# Editing a minibinder against a YlbF family regulator

The target is a YlbF family regulator from Eubacteriales.

Target sequence: MEENKEKSNDPADYYGSIKKGWIAMIVAEAKQLNQVIKSSEEYTRYQNAMKQVMADQALYQKMNEFRRRNYELQSYDDGVNRYQEIHNLGLEYESVLRTPVVNEFLVAEQILTRKMATVYETIADGLELDYSYME

Starting binder sequence: MESILEMLRRFFRKAGIEDPELIEKLERLAEAAEESDEAFEKFLRALLDDDLGAFADFLNTIYREAMR

Structure prediction before any mutation:
Amino acid sequence: MEENKEKSNDPADYYGSIKKGWIAMIVAEAKQLNQVIKSSEEYTRYQNAMKQVMADQALYQKMNEFRRRNYELQSYDDGVNRYQEIHNLGLEYESVLRTPVVNEFLVAEQILTRKMATVYETIADGLELDYSYME
Amino acid sequence: MESILEMLRRFFRKAGIEDPELIEKLERLAEAAEESDEAFEKFLRALLDDDLGAFADFLNTIYREAMR
Repeated sequence: MEENKEKSNDPADYYGSIKKGWIAMIVAEAKQLNQVIKSSEEYTRYQNAMKQVMADQALYQKMNEFRRRNYELQSYDDGVNRYQEIHNLGLEYESVLRTPVVNEFLVAEQILTRKMATVYETIADGLELDYSYME
Repeated sequence: MESILEMLRRFFRKAGIEDPELIEKLERLAEAAEESDEAFEKFLRALLDDDLGAFADFLNTIYREAMR
């Protein structure tokens, strides 16, 4: 860690400066990527849809109740098949899910999430990091 | 990476869904969904229209694939 506060003509100050330059360059590129994502149609659509749902607090709460229950049903790691329960949950929340502002938000979220997956994969692509011990 | 079509086939199998017309329609849309954002949205909206259980399943499936 280059957080050393030495006050001399120490070569470490020069070395630390070189290291900081490399890190600052990578962070600048990451900030530029962040700005491109925030300016994208997919992110803008998501943000607009979120604002519209949040304008109706009762609907927003019901939508999030569905999202939480749906996430929980799919989070079990016990080998039990819960797909019938997921189906029944969708039917239980049919009126909420078919509300236009809710379905727009959920669709926009899926589109953005899938594109973010592509971004993450692209960042990692071709990095020769040996994770074979995890196989 | 599991394709959208493979995810849908797994859902139908595990959910015990056997409606051949529904399966054919949604599998065609799932197959096309890999080709463009427009096709992917069309697939999601077809799930919402035709099978709310599949829609619910896919909301978390895509999230989990994205977080791998």

Every structure here is predicted, and every binding outcome is computed from those models rather than measured.

## Candidate 1

Q: The starting design is the first reference for comparison. What does Leu48Arg, in binder helix 3, do to it?

A: Predicted binding is much weaker. Leu48 rests against target Leu97 and Asn103, and the edited binder cannot be placed reliably. Arginine plausibly gives up nonpolar packing while bringing a positive charge near target Arg98.

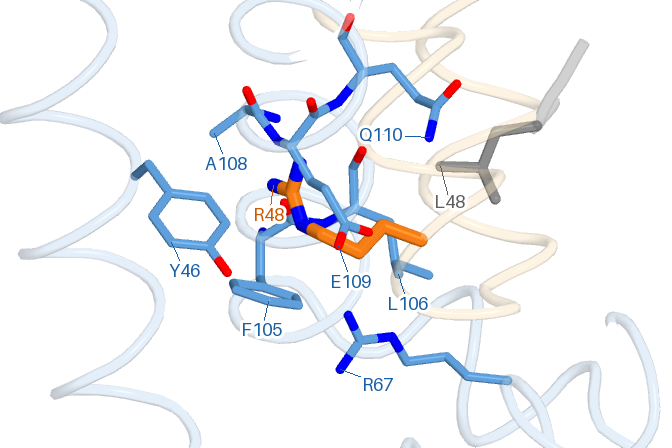
Leu48Arg overlaid on the reference pose, with the old side chain gray, the new one orange and target residues, including Phe105, Leu106 and Glu109, blue. These views use one predicted model apiece and draw its polar contacts as dashes; the description keeps to bonds found in a majority of the models.

## Candidate 2

Q: How does Glu34Leu/Phe40Ser/Ile62Gln, spanning helices 2 to 4, fare?

A: It is expected to be a much weaker binder. In the reference, Glu34 forms a salt bridge with target Arg114, Phe40 lies against target Gln110, Ile111 and Arg114, and Ile62 only grazes the surface. No dependable pose emerges. Losing both the charge pair and the ring may be responsible, though no edit is isolated.

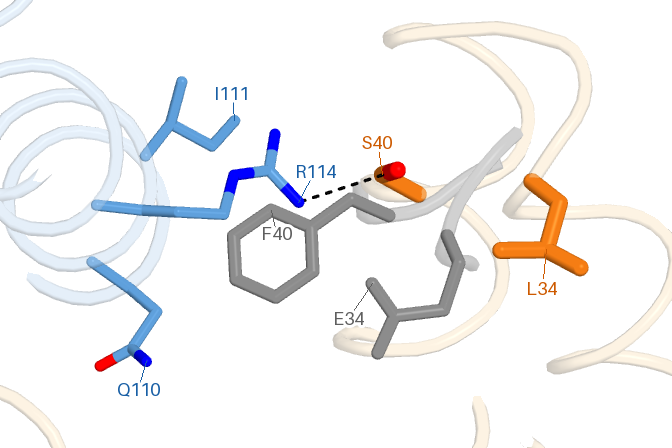
Phe40Ser and Glu34Leu beside target Gln110, Ile111 and Arg114.

## Candidate 3

Q: What follows from Ala15Leu/Phe55Gln/Asn60Phe, in helices 1 and 4?

A: The set is predicted to be severely damaging. Leu15 still meets target Tyr83, but Gln55 loses the ring's contact with target Leu106. Phe60 gives up asparagine's hydrogen bond to the backbone of target Asn70 and its packing with Tyr71 and Gln74. The binder also shifts, making blame hard to assign.

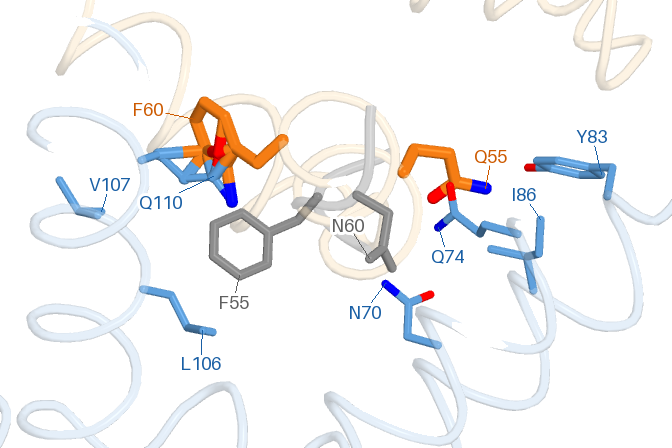
Asn60Phe and Phe55Gln with target residues including Asn70, Gln74 and Leu106.

## Candidate 4

Q: What is the effect of Glu41Gly in helix 3?

A: Predicted binding is far weaker. Glu41 pairs with target Arg45 and lies against target Val107 and Ile111. Glycine can do neither and tends to loosen helices, which may explain why no convincing complex forms, even with a like charge removed from beside target Glu104.

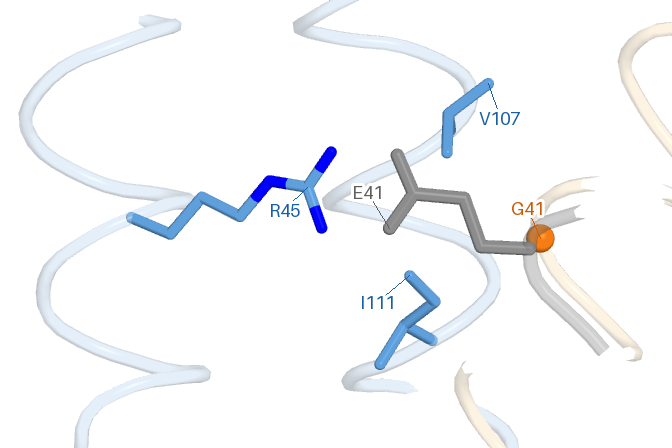
Glu41Gly overlaid on the reference pose, near target Arg45, Val107 and Ile111.

## Candidate 5

Q: How does the design respond to Leu44Tyr, also in helix 3?

A: The edit is predicted to be highly damaging. Leu44 fits against target Val107 and Gln110. The larger, polar-tipped tyrosine may be too bulky there, but the pose is too uncertain to confirm this.

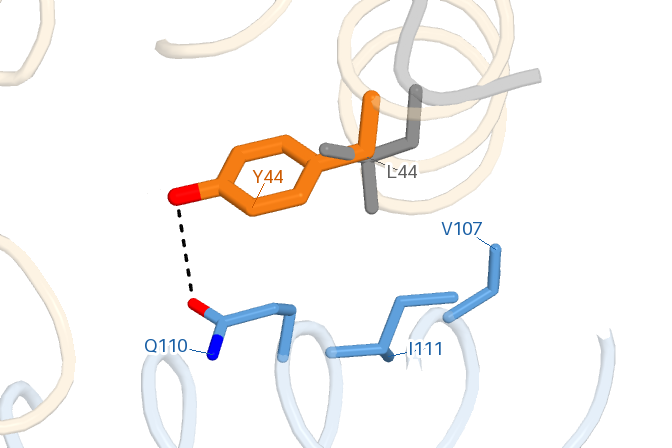
Leu44Tyr beside target Val107, Gln110 and Ile111.

## Candidate 6

Q: Where does Lys14Ser/Thr61Gln/Ala66Leu, in helices 1 and 4, stand against the reference?

A: It is expected to be a weaker binder. Gln61 gains a hydrogen bond to target Gln74, and Leu66 reaches beyond target Ala117 to Thr113, Met116 and Tyr120. Position 14 keeps touching target Tyr83 but loses a backbone hydrogen bond with target Asn81. That loss may matter, but the mostly enlarged contacts do not explain the result.

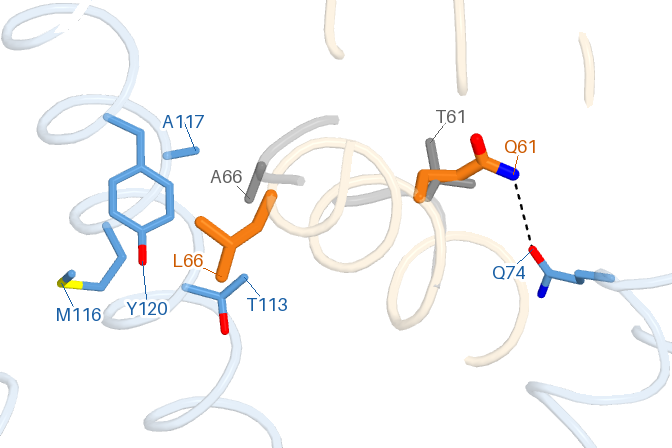
Ala66Leu and Thr61Gln with target Gln74, Thr113, Met116, Ala117 and Tyr120.

## Candidate 7

Q: What happens with Asp57Phe in helix 4?

A: Predicted binding is stronger, and this candidate becomes the reference. Aspartate hardly reaches target Tyr83 and Ile86, whereas phenylalanine packs against both. An aromatic ring probably suits this largely nonpolar patch better than a carboxylate, which is costly to remove from water. Binder Phe11, Ile17 and Asp51 also gain contacts with target His87.

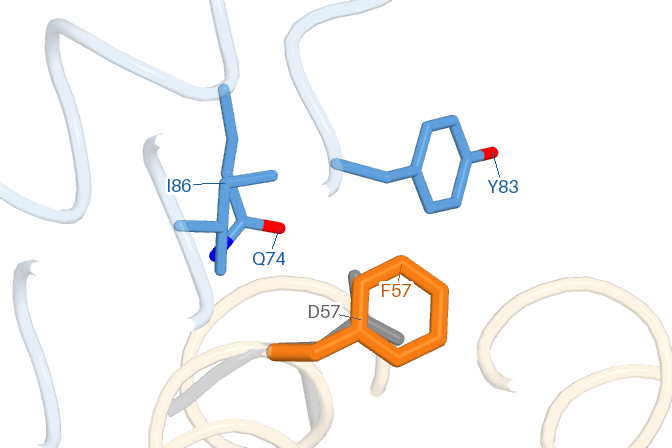
Asp57Phe beside target Gln74, Tyr83 and Ile86.

## Candidate 8

Q: With Phe57 in place, what does Arg64Lys in helix 4 do?

A: It is predicted to be tolerated, and the reference stays. Arg64 has no consistent partner here, while lysine touches target Gln74 and hydrogen-bonds to its backbone. Such a bond may gain little over bonding with water.

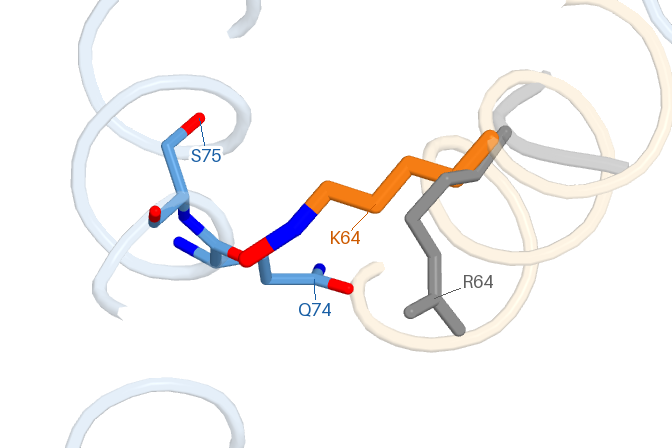
Arg64Lys near target Gln74 and Ser75.

## Candidate 9

Q: How does Phe40Leu/Thr61Gln/Tyr63Lys, in helices 3 and 4, compare?

A: It is expected to be a stronger binder, and all three edits join Phe57 in the reference. Leu40 keeps the packing with target Ile111 and Arg114 but releases Gln110. Gln61 hydrogen-bonds to target Gln74, and Lys63 loses tyrosine's contact with target Tyr71.

Target Arg114 gains a backbone hydrogen bond with binder Ser36 and a salt bridge with binder Asp37, perhaps because the smaller leucine lets this region settle closer. No single edit can be credited.

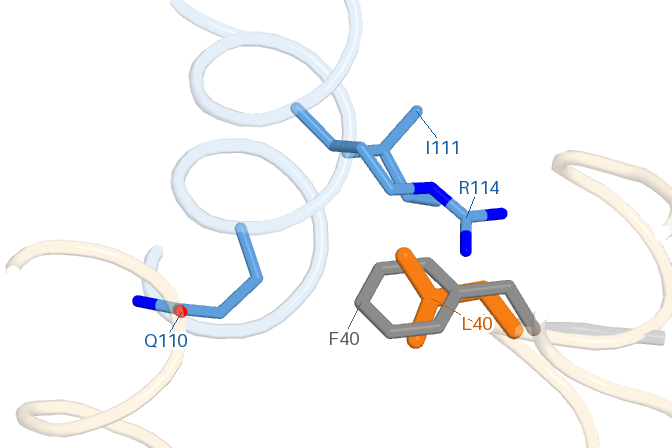
Phe40Leu with target Gln110, Ile111 and Arg114.

## Candidate 10

Q: What comes of Leu44Pro/Leu48Tyr/Leu59Arg, in helices 3 and 4?

A: Predicted binding is much weaker, with no trustworthy pose. All three leucines cover nonpolar target residues: Leu44 meets Val107, Leu48 meets Leu97, and Leu59 meets Phe66 and Leu106. Proline may disrupt the helix, tyrosine add awkward bulk, or arginine bury a charge.

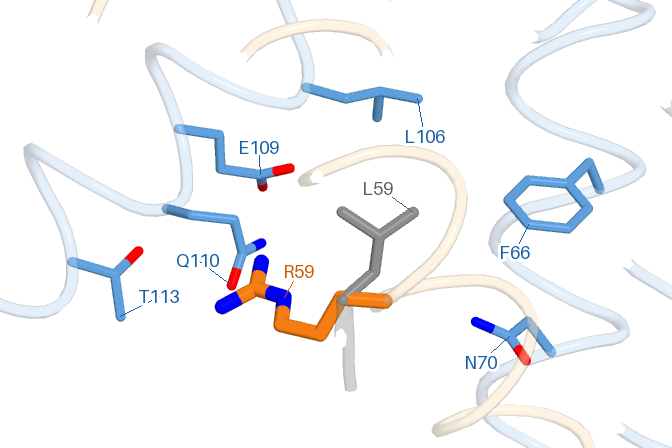
Leu59Arg overlaid on the reference pose, near target Phe66, Leu106 and Gln110.

## Candidate 11

Q: Ile17Met/Asp37Ile/Leu48Lys alters a loop and helix 3. What is the result?

A: The combination is predicted to be very damaging, and the binder's placement becomes uncertain. Ile17 only skims target His87, so the likelier causes are the loss of Asp37's salt bridge to target Arg114 and a positive charge replacing Leu48 beside target Arg98.

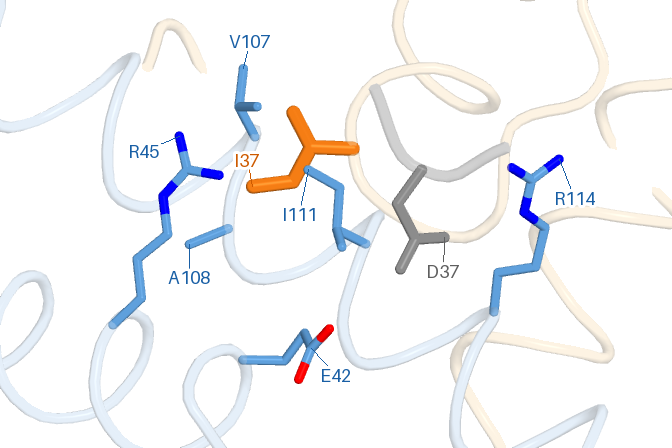
Asp37Ile overlaid on the reference pose, near target Glu42, Ile111 and Arg114.

## Candidate 12

Q: What does Arg64Lys do now that the reference carries Gln61 and Lys63 nearby?

A: Predicted binding is about the same, and the edit is not kept. Either side chain merely brushes target Gln74, suggesting that this position contributes little. Binder Ala66 loses contact with target Thr113 at no evident cost.

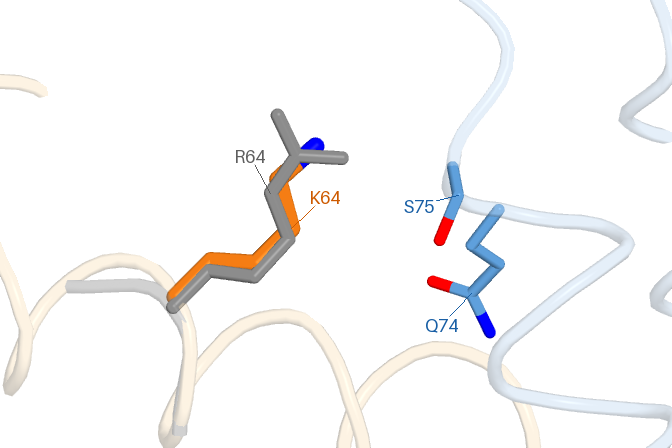
Arg64Lys beside target Gln74 and Ser75.

## Candidate 13

Q: How does Ala56Ile in helix 4 turn out?

A: A weaker binder is expected. Isoleucine keeps the contact with target Phe66 and the backbone hydrogen bonds with Asn70 and Gln74, and also reaches target Ile86 and Leu89. However, binder Arg10 lets go of target Tyr83, and binder Phe11 of target His87. The added bulk may disturb how helix 1 sits.

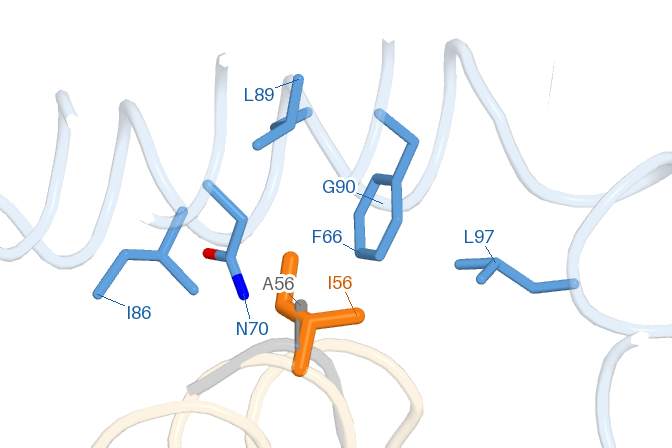
Ala56Ile among target residues including Phe66, Asn70, Ile86 and Leu89.

## Candidate 14

Q: What does Asp49Leu/Phe57Leu/Leu59Glu, in helices 3 and 4, bring?

A: It is predicted to be damaging. Leu49 makes a backbone hydrogen bond with target Arg98, and Leu57 still covers target Tyr83 and Ile86. Glu59 hydrogen-bonds to target Asn70, but loses target Leu106 and approaches the like charge of target Glu109. That makes it a plausible cause, although it is not tested alone.

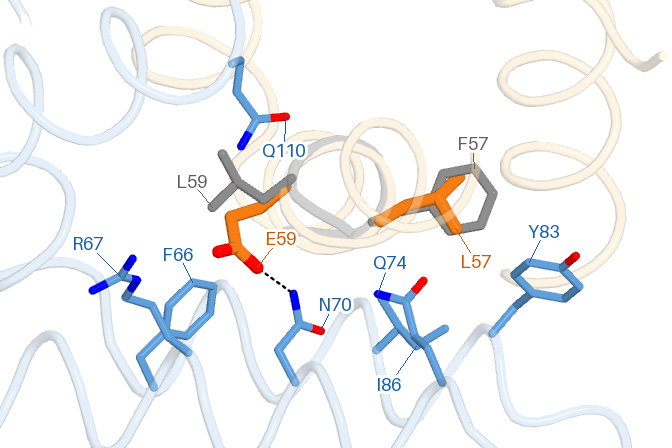
Leu59Glu and Phe57Leu with target residues including Phe66, Asn70, Tyr83 and Ile86.

## Candidate 15

Q: Leu48Asp puts a negative charge in helix 3. How does it fare?

A: Predicted binding is weaker. Aspartate retains the backbone hydrogen bond with target Arg98 and adds a hydrogen bond to target Asn103, but no longer packs against target Leu97. The polar gain apparently does not repay the nonpolar loss.

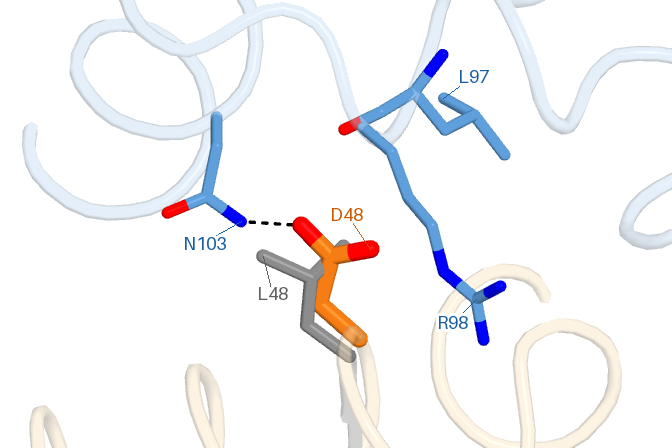
Leu48Asp beside target Leu97, Arg98 and Asn103.

## Candidate 16

Q: What does Ala15Leu, in helix 1, do on its own?

A: The edit is predicted to be tolerated, leaving the reference unchanged. Leucine extends from target Tyr83 to Gln84 and His87, while binder Lys14 loses its hold on target Asn81, so the effects may cancel. This hints that the helix 4 edits drive the outcome of candidate 3, although that reference differs.

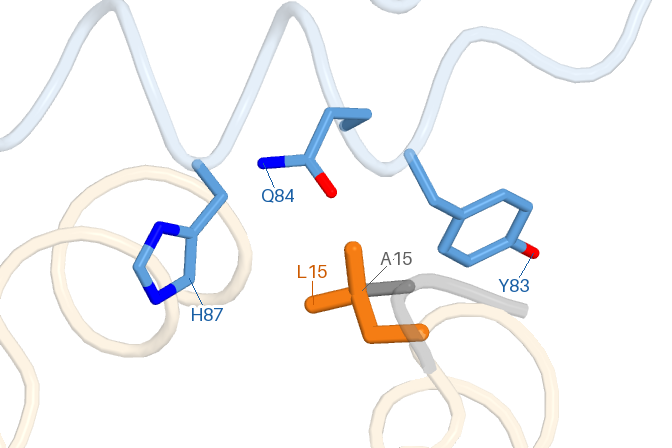
Ala15Leu with target Tyr83, Gln84 and His87.

## Candidate 17

Q: Glu41Ser/Arg45Gln/Asp49Lys changes the charges along helix 3. What follows?

A: This candidate is expected to be a far weaker binder, and it finds no reliable pose. The edits remove the salt bridges from binder Glu41 to target Arg45 and from binder Arg45 to target Glu104. Those losses probably matter, and Lys49 may also repel target Arg98.

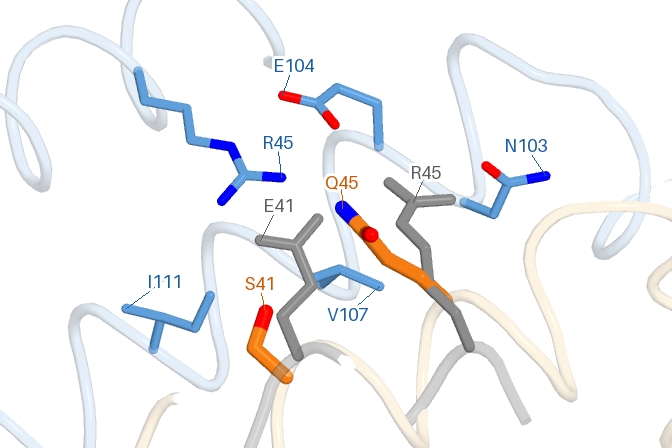
Arg45Gln and Glu41Ser overlaid on the reference pose, near target Arg45, Asn103, Glu104 and Val107.

## Candidate 18

Q: How does Leu48Arg fare in the present reference?

A: It is predicted to be strongly damaging. Unlike in candidate 1, the contacts can be read: arginine keeps target Asn103 but loses Leu97 and lies against the positive Arg98. Repulsion on top of lost packing could explain why it costs more than aspartate.

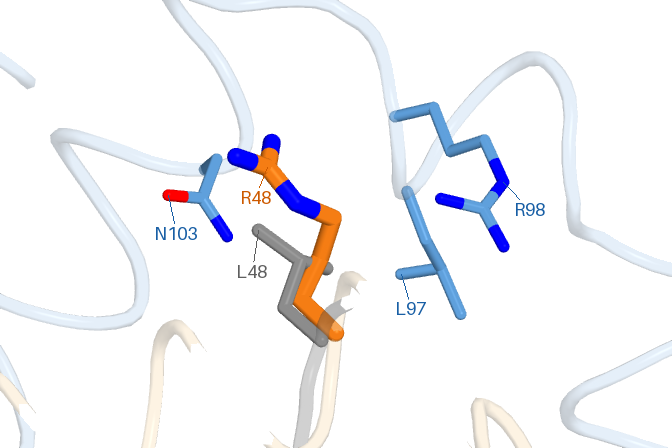
Leu48Arg beside target Leu97, Arg98 and Asn103.

## Candidate 19

Q: What is the effect of Leu52Glu/Ala56Leu/Phe57Trp, all in helix 4?

A: Predicted binding is much weaker. Glu52 gains a salt bridge with target Arg98, but loses target Leu97 and sits near the negative Glu94. Leu56 touches more of the target, while Trp57 loses the packing with target Tyr83 and Ile86. Binder Arg10 and Phe11 lose the same contacts as in candidate 13, consistent with crowding at position 56, though any of the edits could contribute.

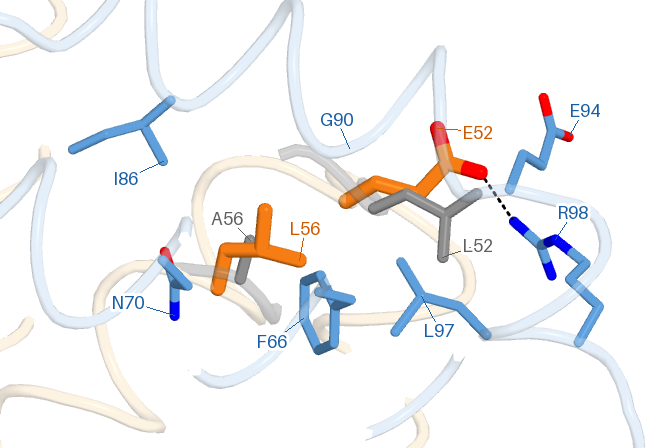
Ala56Leu and Leu52Glu with target residues including Phe66, Glu94, Leu97 and Arg98.

## The final design

Candidate 9 is the best overall. It carries Phe40Leu/Asp57Phe/Thr61Gln/Tyr63Lys, has a confidently modelled interface and is expected to be a much stronger binder than the starting design.

Final sequence: MESILEMLRRFFRKAGIEDPELIEKLERLAEAAEESDEALEKFLRALLDDDLGAFAFFLNQIKREAMR

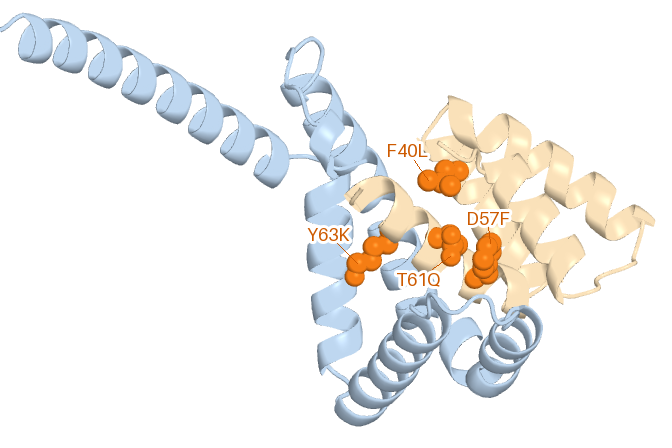
The final complex, with the target pale blue, the binder pale orange and side chains that differ from the start as orange spheres.

## What this target wants from a binder

The predictions favor a nonpolar face on binder helices 3 and 4. Leu44 belongs against target Val107, Leu48 against target Leu97, and Phe57 against target Tyr83 and Ile86, each supported by single edits. Combined edits suggest also keeping binder Leu40, Leu52, Phe55 and Leu59 nonpolar.

Around that face, they favor matched charges: binder Glu41 with target Arg45 and, less directly tested, binder Arg45 with target Glu104 and binder Asp37 with target Arg114. The best model also has polar Asn60 and Gln61 beside target Gln74, and helix 1 against target Asn81, Tyr83 and His87. Leucine at binder position 15 and lysine at 64 are predicted to be tolerated.

In the binder, the predictions disfavor either charge at position 48, glycine at 41, tyrosine at 44, bulky replacements for Ala56 and probably a charge at 59. Extra contacts alone do not ensure stronger predicted binding, especially when existing ones are lost in exchange.